# Fitting a helical minibinder to an archaeal PIN domain

The site on this archaeal PIN domain-containing protein posed a problem of mixed chemistry. Aliphatic and aromatic side chains lay among charged groups and the exposed backbone of a loop, so a binder had to cover greasy surface without stranding polar atoms. All structures and binding effects described here were inferred by computation, not observed in experiments.

Target sequence: MSTFFIDTSVFISTIKTDNSTEACERFIRRIRNRLFDGYISPYVAGEMIHAILYSDEIRQERKPEYLHDVLDAIVSSNAEWFIPQNNDLCLFSRLRGIDNRVEDSDILHATCAKILNIPLVTIDRKLLRSQGLKKEGVEILHPTQVIEKA

Starting binder, 64 residues: MSSLSSSEARSIRSELNSEFEEVKSEYKRLKASDDDDDDAYFKLVESLINISKTAYEQFFLFLQ

In silico complex, binder last:
Amino acid sequence: MSTFFIDTSVFISTIKTDNSTEACERFIRRIRNRLFDGYISPYVAGEMIHAILYSDEIRQERKPEYLHDVLDAIVSSNAEWFIPQNNDLCLFSRLRGIDNRVEDSDILHATCAKILNIPLVTIDRKLLRSQGLKKEGVEILHPTQVIEKA
Amino acid sequence: MSSLSSSEARSIRSELNSEFEEVKSEYKRLKASDDDDDDAYFKLVESLINISKTAYEQFFLFLQ
Repeated sequence: MSTFFIDTSVFISTIKTDNSTEACERFIRRIRNRLFDGYISPYVAGEMIHAILYSDEIRQERKPEYLHDVLDAIVSSNAEWFIPQNNDLCLFSRLRGIDNRVEDSDILHATCAKILNIPLVTIDRKLLRSQGLKKEGVEILHPTQVIEKA
Repeated sequence: MSSLSSSEARSIRSELNSEFEEVKSEYKRLKASDDDDDDAYFKLVESLINISKTAYEQFFLFLQ
């Protein structure tokens, strides 16, 4: 059974359509159908909600609909909930120091993936291109790299 | 400087996981009932925000 930590960008792509939406939806469908095991953290949920609330591209009257979509995406994914321990802050600080072009929330997701010793799945180009994180043993994959044909 | 014991850290994590399971259960109940109760959905969003905030504070603020 393949196991993955799911970055926020993958979930957002299934809600706010972009070039990666089809690949992200196929990947999440594998998690939902339990063909893959998936992990998320509470930080993913908070980050998704923040992205909706502070989006300039979403009209205020439409935001309740998008927040409902966030709830549905999280619940229907069947992903396990992972909460890193407070003694893992040293690892977070080390990874943050290795690649300062990657956002702190993405470093946190990479930290979670490394604690669990599983790949991080993302569509964020800065994460996908991070040689520093890769050298530290964080396997970082795009959804197309892990999808199987149905 | 105080720090969390392993037992205290496991207890907080267990509580956050339980709260997440309650959010999932309540969402499924609301969806199945087909009642358009906006307040109930927004309470679930607020719960996720609070869980996320508590997890963040546990990770960053209790390591001193």

The binder met the target with two helices. Every mutation below is in the binder, and target residues are marked as such. Each mutant was compared with the template, the best design up to that point.

## The hydrophobic faces of the two helices

F42Y+F60M was predicted to weaken binding. In helix 2, Y42 still rested on target P64, but M60 kept only target F92, whereas the phenylalanine had also covered target L89. Thinner coverage of that nonpolar patch may have mattered, though the added hydroxyl at 42 could not be excluded.

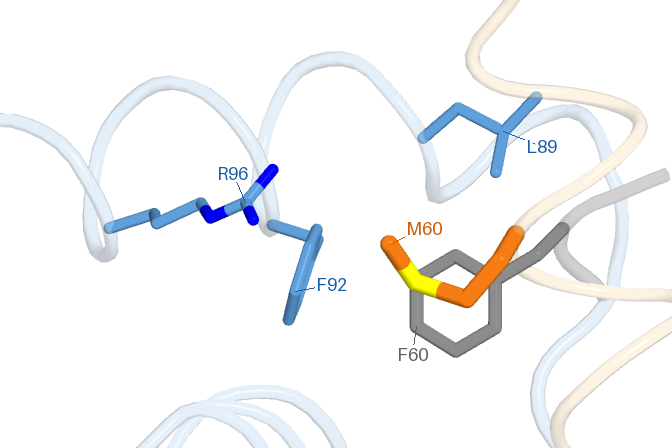
F60M near target L89, F92 and R96, with the old side chain in gray, the new one in orange and target residues in blue. Throughout, dashed lines are the polar contacts of just the one model drawn; the description keeps to bonds found in a majority of the models.

K24Y+F59M was far less likely to bind, by the model, which found no reliable placement for it. In the template, K24 lay against target V75, and F59 sat among target P84, Q85, D88, L89, F92 and L108. Either a bulky ring at 24 or a flexible chain at 59 could have upset the fit.

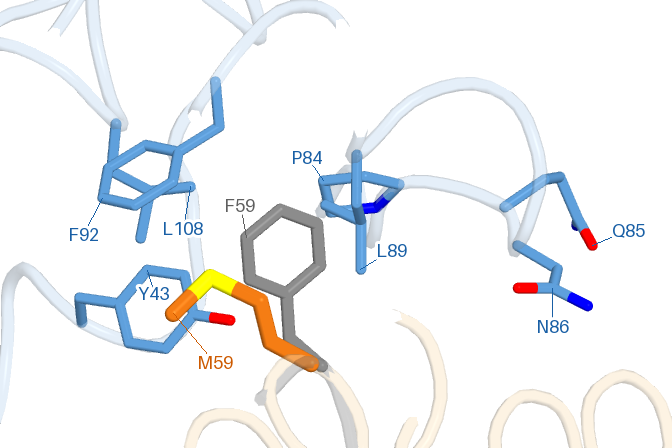
F59M with target Y43, P84, Q85, L89, F92 and L108.

L16A+F20Y+Y27K+A55G was also predicted to weaken binding sharply, leaving the docking uncertain. L16 had covered target I83, F20 target I74 and W81, and A55 target P42 and Y43. Y27 had lain across target L71, D72 and V75 while hydrogen-bonding to D72. Much nonpolar surface was removed at once, and glycine may also have loosened helix 2.

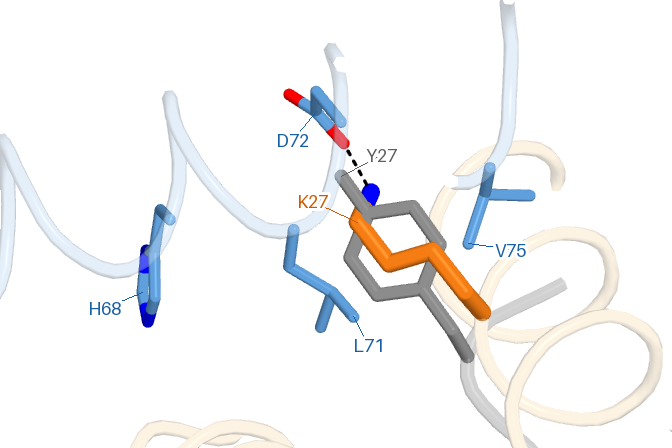
Y27K with target H68, L71, D72 and V75.

## Around target W81 and P42

L16I+N17Y+F20L+K28Y was more likely to bind, by the model, and became the template. In helix 1, N17 had only grazed target W81 and I83, whereas Y17 lay against both and hydrogen-bonded to the I83 backbone. I16 and Y28 kept their predecessors' partners, target I83 and V75. L20 retained target W81 but lost I74, and binder I51 lost W81. Tyrosine's pairing of ring and hydroxyl plausibly suited this loop, although no mutation was tested alone.

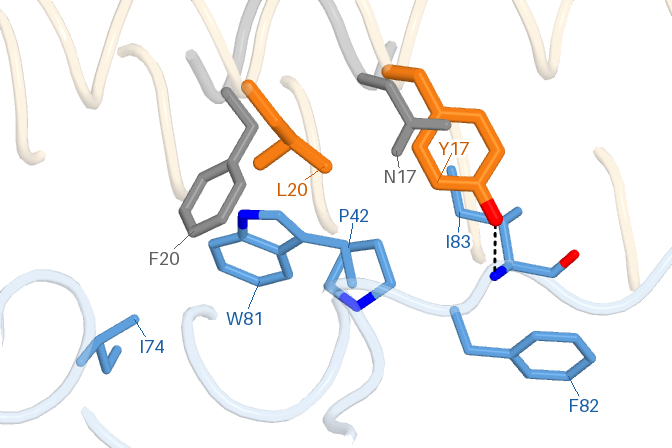
N17Y and F20L with target I74, W81, F82 and I83.

For L20M+Y27R+L48F+I49V, the prediction was much weaker binding, with no dependable pose. L20 had touched target W81, while binder L48 and I49 had met target A45 and I49, respectively. Reshaping these central side chains while removing the Y27 ring may have spoiled the fit of both helices.

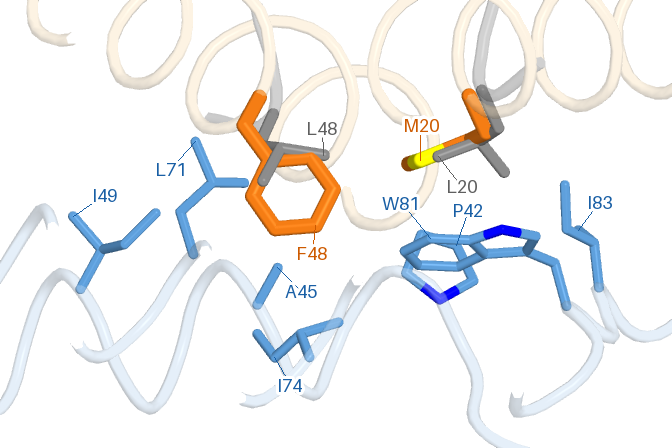
L48F and L20M with target P42, A45, I49, L71, I74 and W81.

I51V+Y56D left the binder less likely to bind, by the model. Position 51 remained marginal to target P42, and D56 still touched target Y43. Aspartate offered that ring far less surface than tyrosine and brought a charge that is costly to bury, a possible reason for the decline.

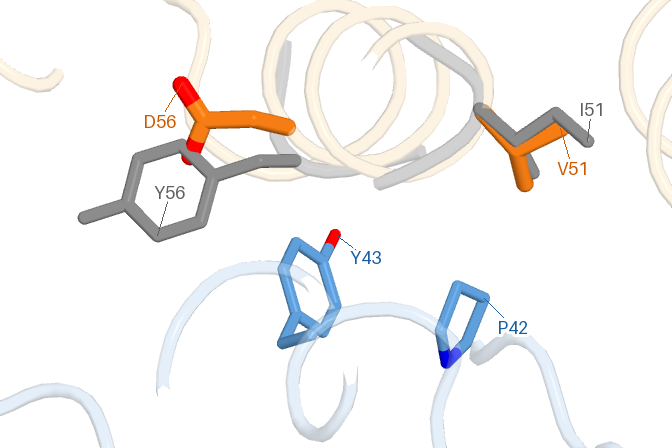
Y56D and I51V with target P42 and Y43.

## From the target's I83 loop to L89 and F92

R13K+K31M+Y56K+F59Y was predicted to weaken binding greatly. K13 kept the hydrogen bond to the target I83 backbone but lost Q85, and M31 gave up the salt bridge to target D72. K56 hydrogen-bonded to target Y43. Y59 left the pocket by target L89, F92 and L108 and touched I83 instead, perhaps because its hydroxyl was poorly accommodated there.

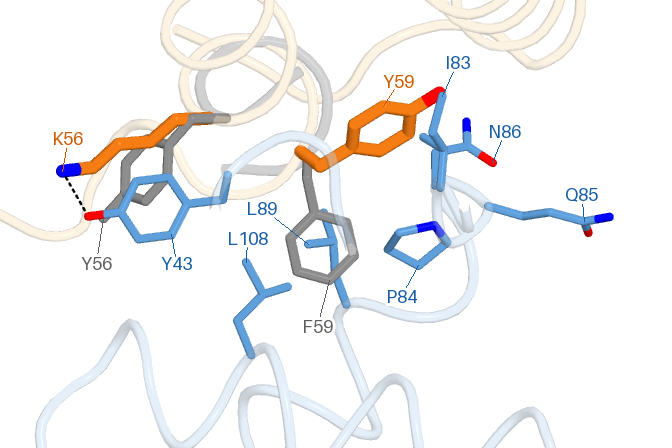
F59Y and Y56K with target Y43, I83, P84, Q85, L89 and L108.

By the model, K31Y+L48W+S52Q+F59H was much less likely to bind, and its position on the target was unresolved. It removed the charge that paired with target D72, enlarged L48, lengthened the serine that had bonded to the target P42 backbone, and put a polar ring at 59. Crowding and buried polarity were both plausible causes.

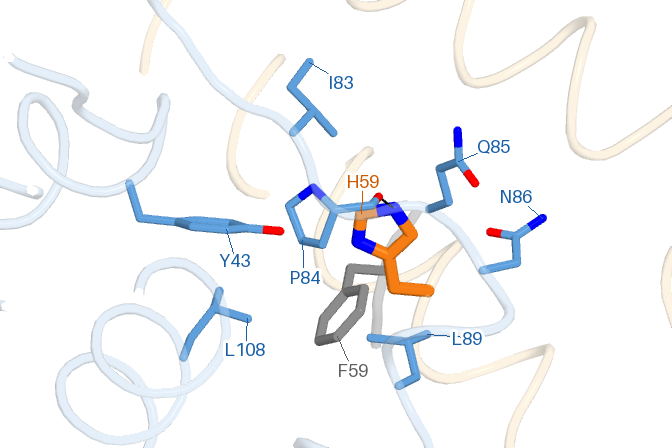
F59H with target Y43, P84, Q85, L89 and L108.

Weaker binding was predicted for R13S+I49F+S52M+Q58S. S13 hydrogen-bonded to target Q85 but no longer reached I83, and position 58 stayed peripheral. F49 added target G46, while M52 traded the bond to the target P42 backbone for contact with P42, Y43 and G46. The extra packing apparently did not repay the losses.

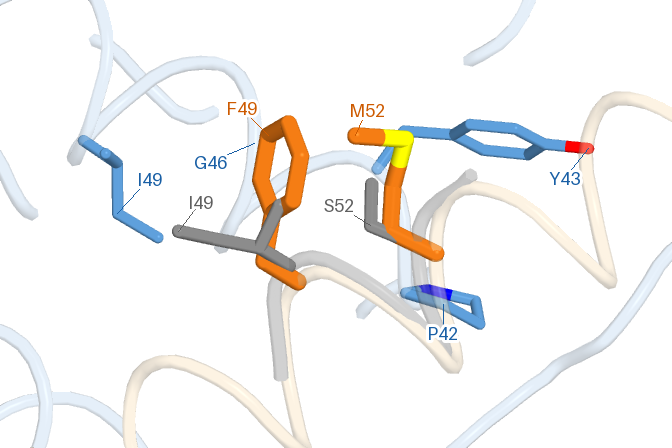
S52M and I49F with target P42, Y43, G46 and I49.

D38E+F59L was predicted to strengthen binding greatly and was carried forward as the template. E38 just reached target H68, where D38 had had no stable partner. L59 kept target L89 and F92 and gained Y43, releasing P84, Q85, D88 and L108. Binder Y17 switched its hydrogen bond to the target W81 backbone. A compact, branched side chain may have seated helix 2 better, but glutamate also favors helices more than aspartate, and the two effects were not separated.

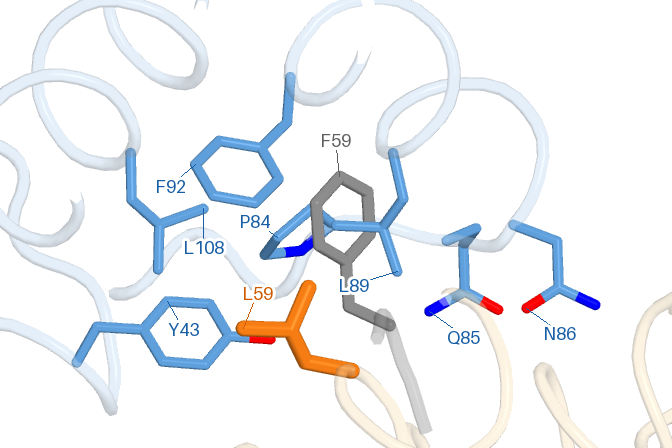
F59L with target Y43, P84, Q85, L89, F92 and L108.

## Along the target's H68–V75 helix

L4R+S5P+Y41W+A55P made binding far less likely, by the model. The binder's N-terminal loop lost its backbone hydrogen bond to target N86, while W41 kept the tyrosine's partners, target H68 and L71. P55 lost both contact and backbone bonding with target Y43, and binder L59 also left that ring. Proline lacks an amide hydrogen and probably distorted helix 2.

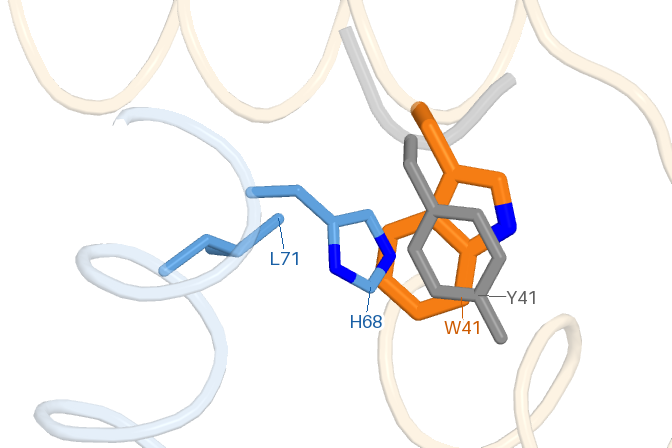
Y41W with target H68 and L71.

Y27R+Y41W+L48V+Y56L was predicted to weaken binding severely, and no convincing complex emerged. Y27, Y41 and L48 had all converged on target L71, and Y56 had covered target Y43. Arginine could in principle pair with target D72, but would poorly reproduce a flat ring over L71 and V75.

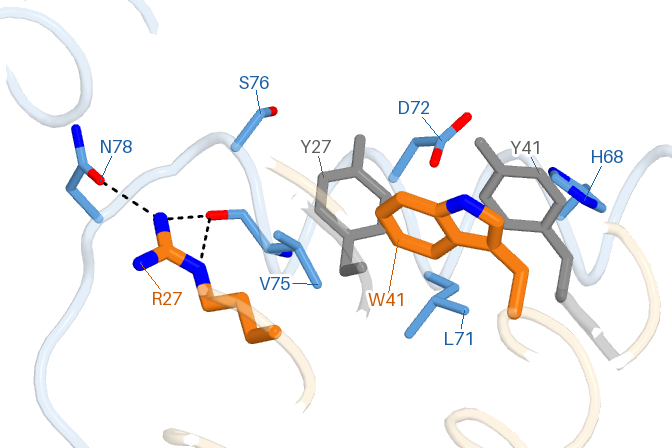
Y27R and Y41W with target H68, L71, D72 and V75.

A9K+R13L+L20H+Y27K was likewise far less likely to bind, by the model, and could not be docked with confidence. A9 had been peripheral and R13 had lain along target I83 and Q85. The other mutations put polar groups where L20 met target W81 and Y27 met L71 and V75, probably blunting the nonpolar face of helix 1.

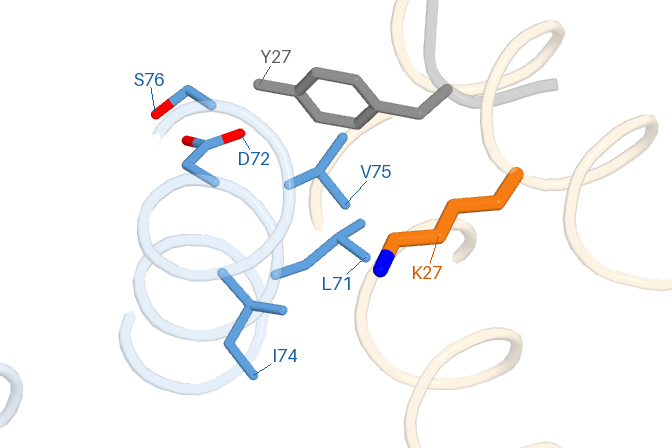
Y27K, with the mutant laid onto the earlier design's pose, beside target L71, D72 and V75.

A large loss of binding was predicted for S6G+K24F+Y27Q+L44R, again without a trustworthy pose. S6 and K24 had only skimmed the target, but Y27 and L44 had both covered target L71. Glutamine and arginine would have surrounded that leucine with polar groups.

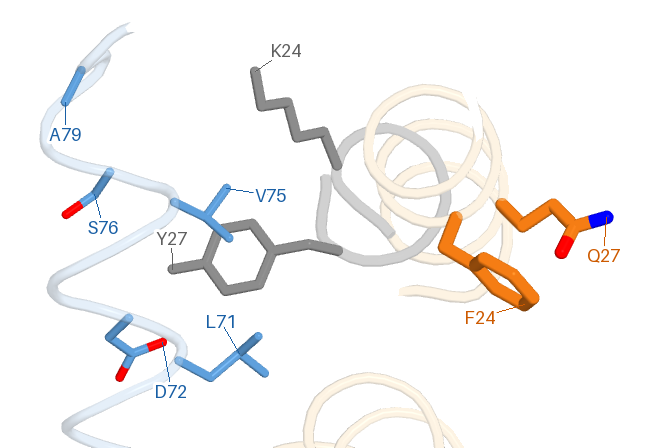
Y27Q and K24F, with the mutant laid onto the earlier design's pose, beside target L71, D72, V75 and A79.

## Target N86 and the rim of the site

I16L+Y17N+L20F+F62L, which restored three starting residues, was predicted to weaken binding markedly. L16 still met target I83 and F20 regained I74, but N17 lost the tyrosine's close contact with target W81 and I83 and its backbone hydrogen bond. L62 kept target N86 and L89 but fell short of C90. Binder L4, R10 and K31 also lost polar links. The result supported a role for Y17 without isolating it.

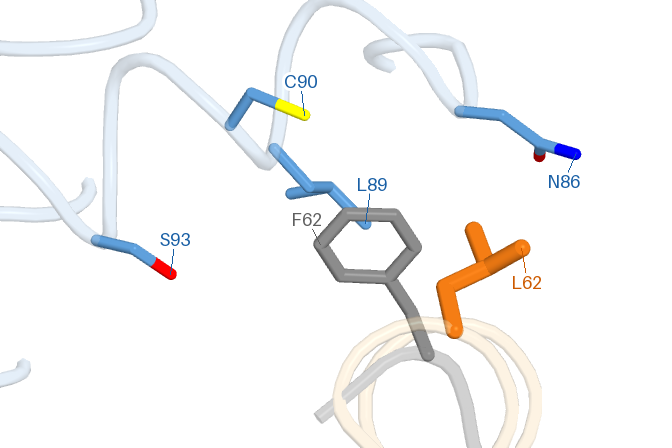
F62L with target N86, L89, C90 and S93.

S6D+R13V+F42M+S52T was predicted to strengthen binding and replaced the template. D6 hydrogen-bonded to target N86, which serine had only brushed, and V13 preserved contact with target I83 and Q85 without arginine's charge. M42 reached target P64, and T52 settled against target A45 and G46. Binder Y56 gained a bond to the target Y43 backbone and Y17 returned to that of I83, while L4 and R10 lost their backbone bonds. Several small improvements in fit may have added up.

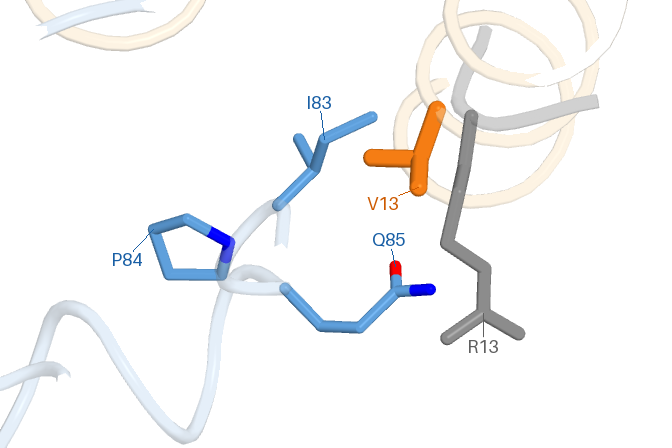
R13V with target I83, P84 and Q85.

I16M+Y41I left predicted binding essentially unchanged, so the template was retained. M16 still touched target I83, and I41 still touched target H68. Both positions seemed to tolerate another nonpolar shape, unless their effects canceled. A regained salt bridge between binder K31 and target D72 brought no net benefit.

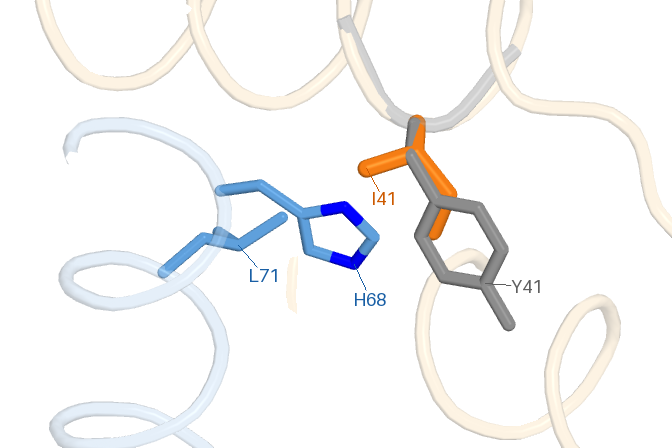
Y41I with target H68 and L71.

## What this target asks of a binder

The best design combined L16I+N17Y+F20L+K28Y, D38E+F59L and S6D+R13V+F42M+S52T. By the model, it was far more likely to bind than the starting binder, and its interface was predicted with confidence.

Final sequence: MSSLSDSEARSIVSEIYSELEEVKSEYYRLKASDDDDEDAYMKLVESLINITKTAYEQLFLFLQ

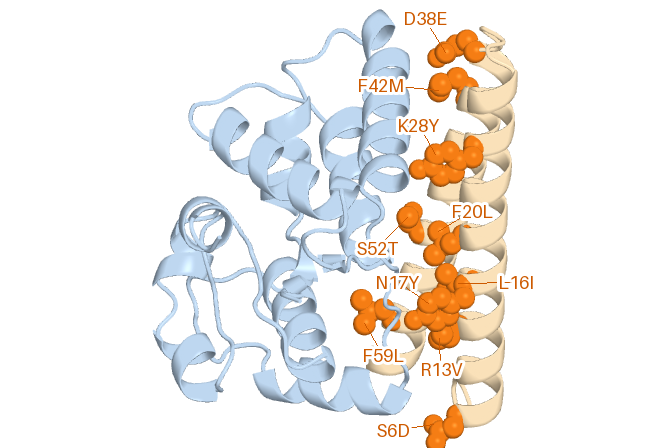
The final complex, with the target in pale blue, the binder in pale orange and side chains that differ from the start as orange spheres.

On helix 1, the predictions favored nonpolar residues at 13, 16 and 20 around Y17, which covered target W81, F82 and I83 and bonded to the loop's backbone. Y27 supplied a ring for target L71 and V75 and a hydrogen bond to D72. Every mutant that replaced it lost a reliable pose, though always alongside other mutations.

On helix 2, they favored aliphatic residues at 44, 45, 48 and 49 against target L67, L71 and I49, and small T52 and A55 beside target P42–G46. Y56 suited target Y43, while L59, F62 and L63 covered the patch around target L89 and F92. At the rim, D6 and E38 offered hydrogen bonds to target N86 and H68.

With the caveat that all mutations were tested in groups, the predictions argued against polar rings at 59, resizing L48, glycine or proline at 55, and charged groups facing target L71.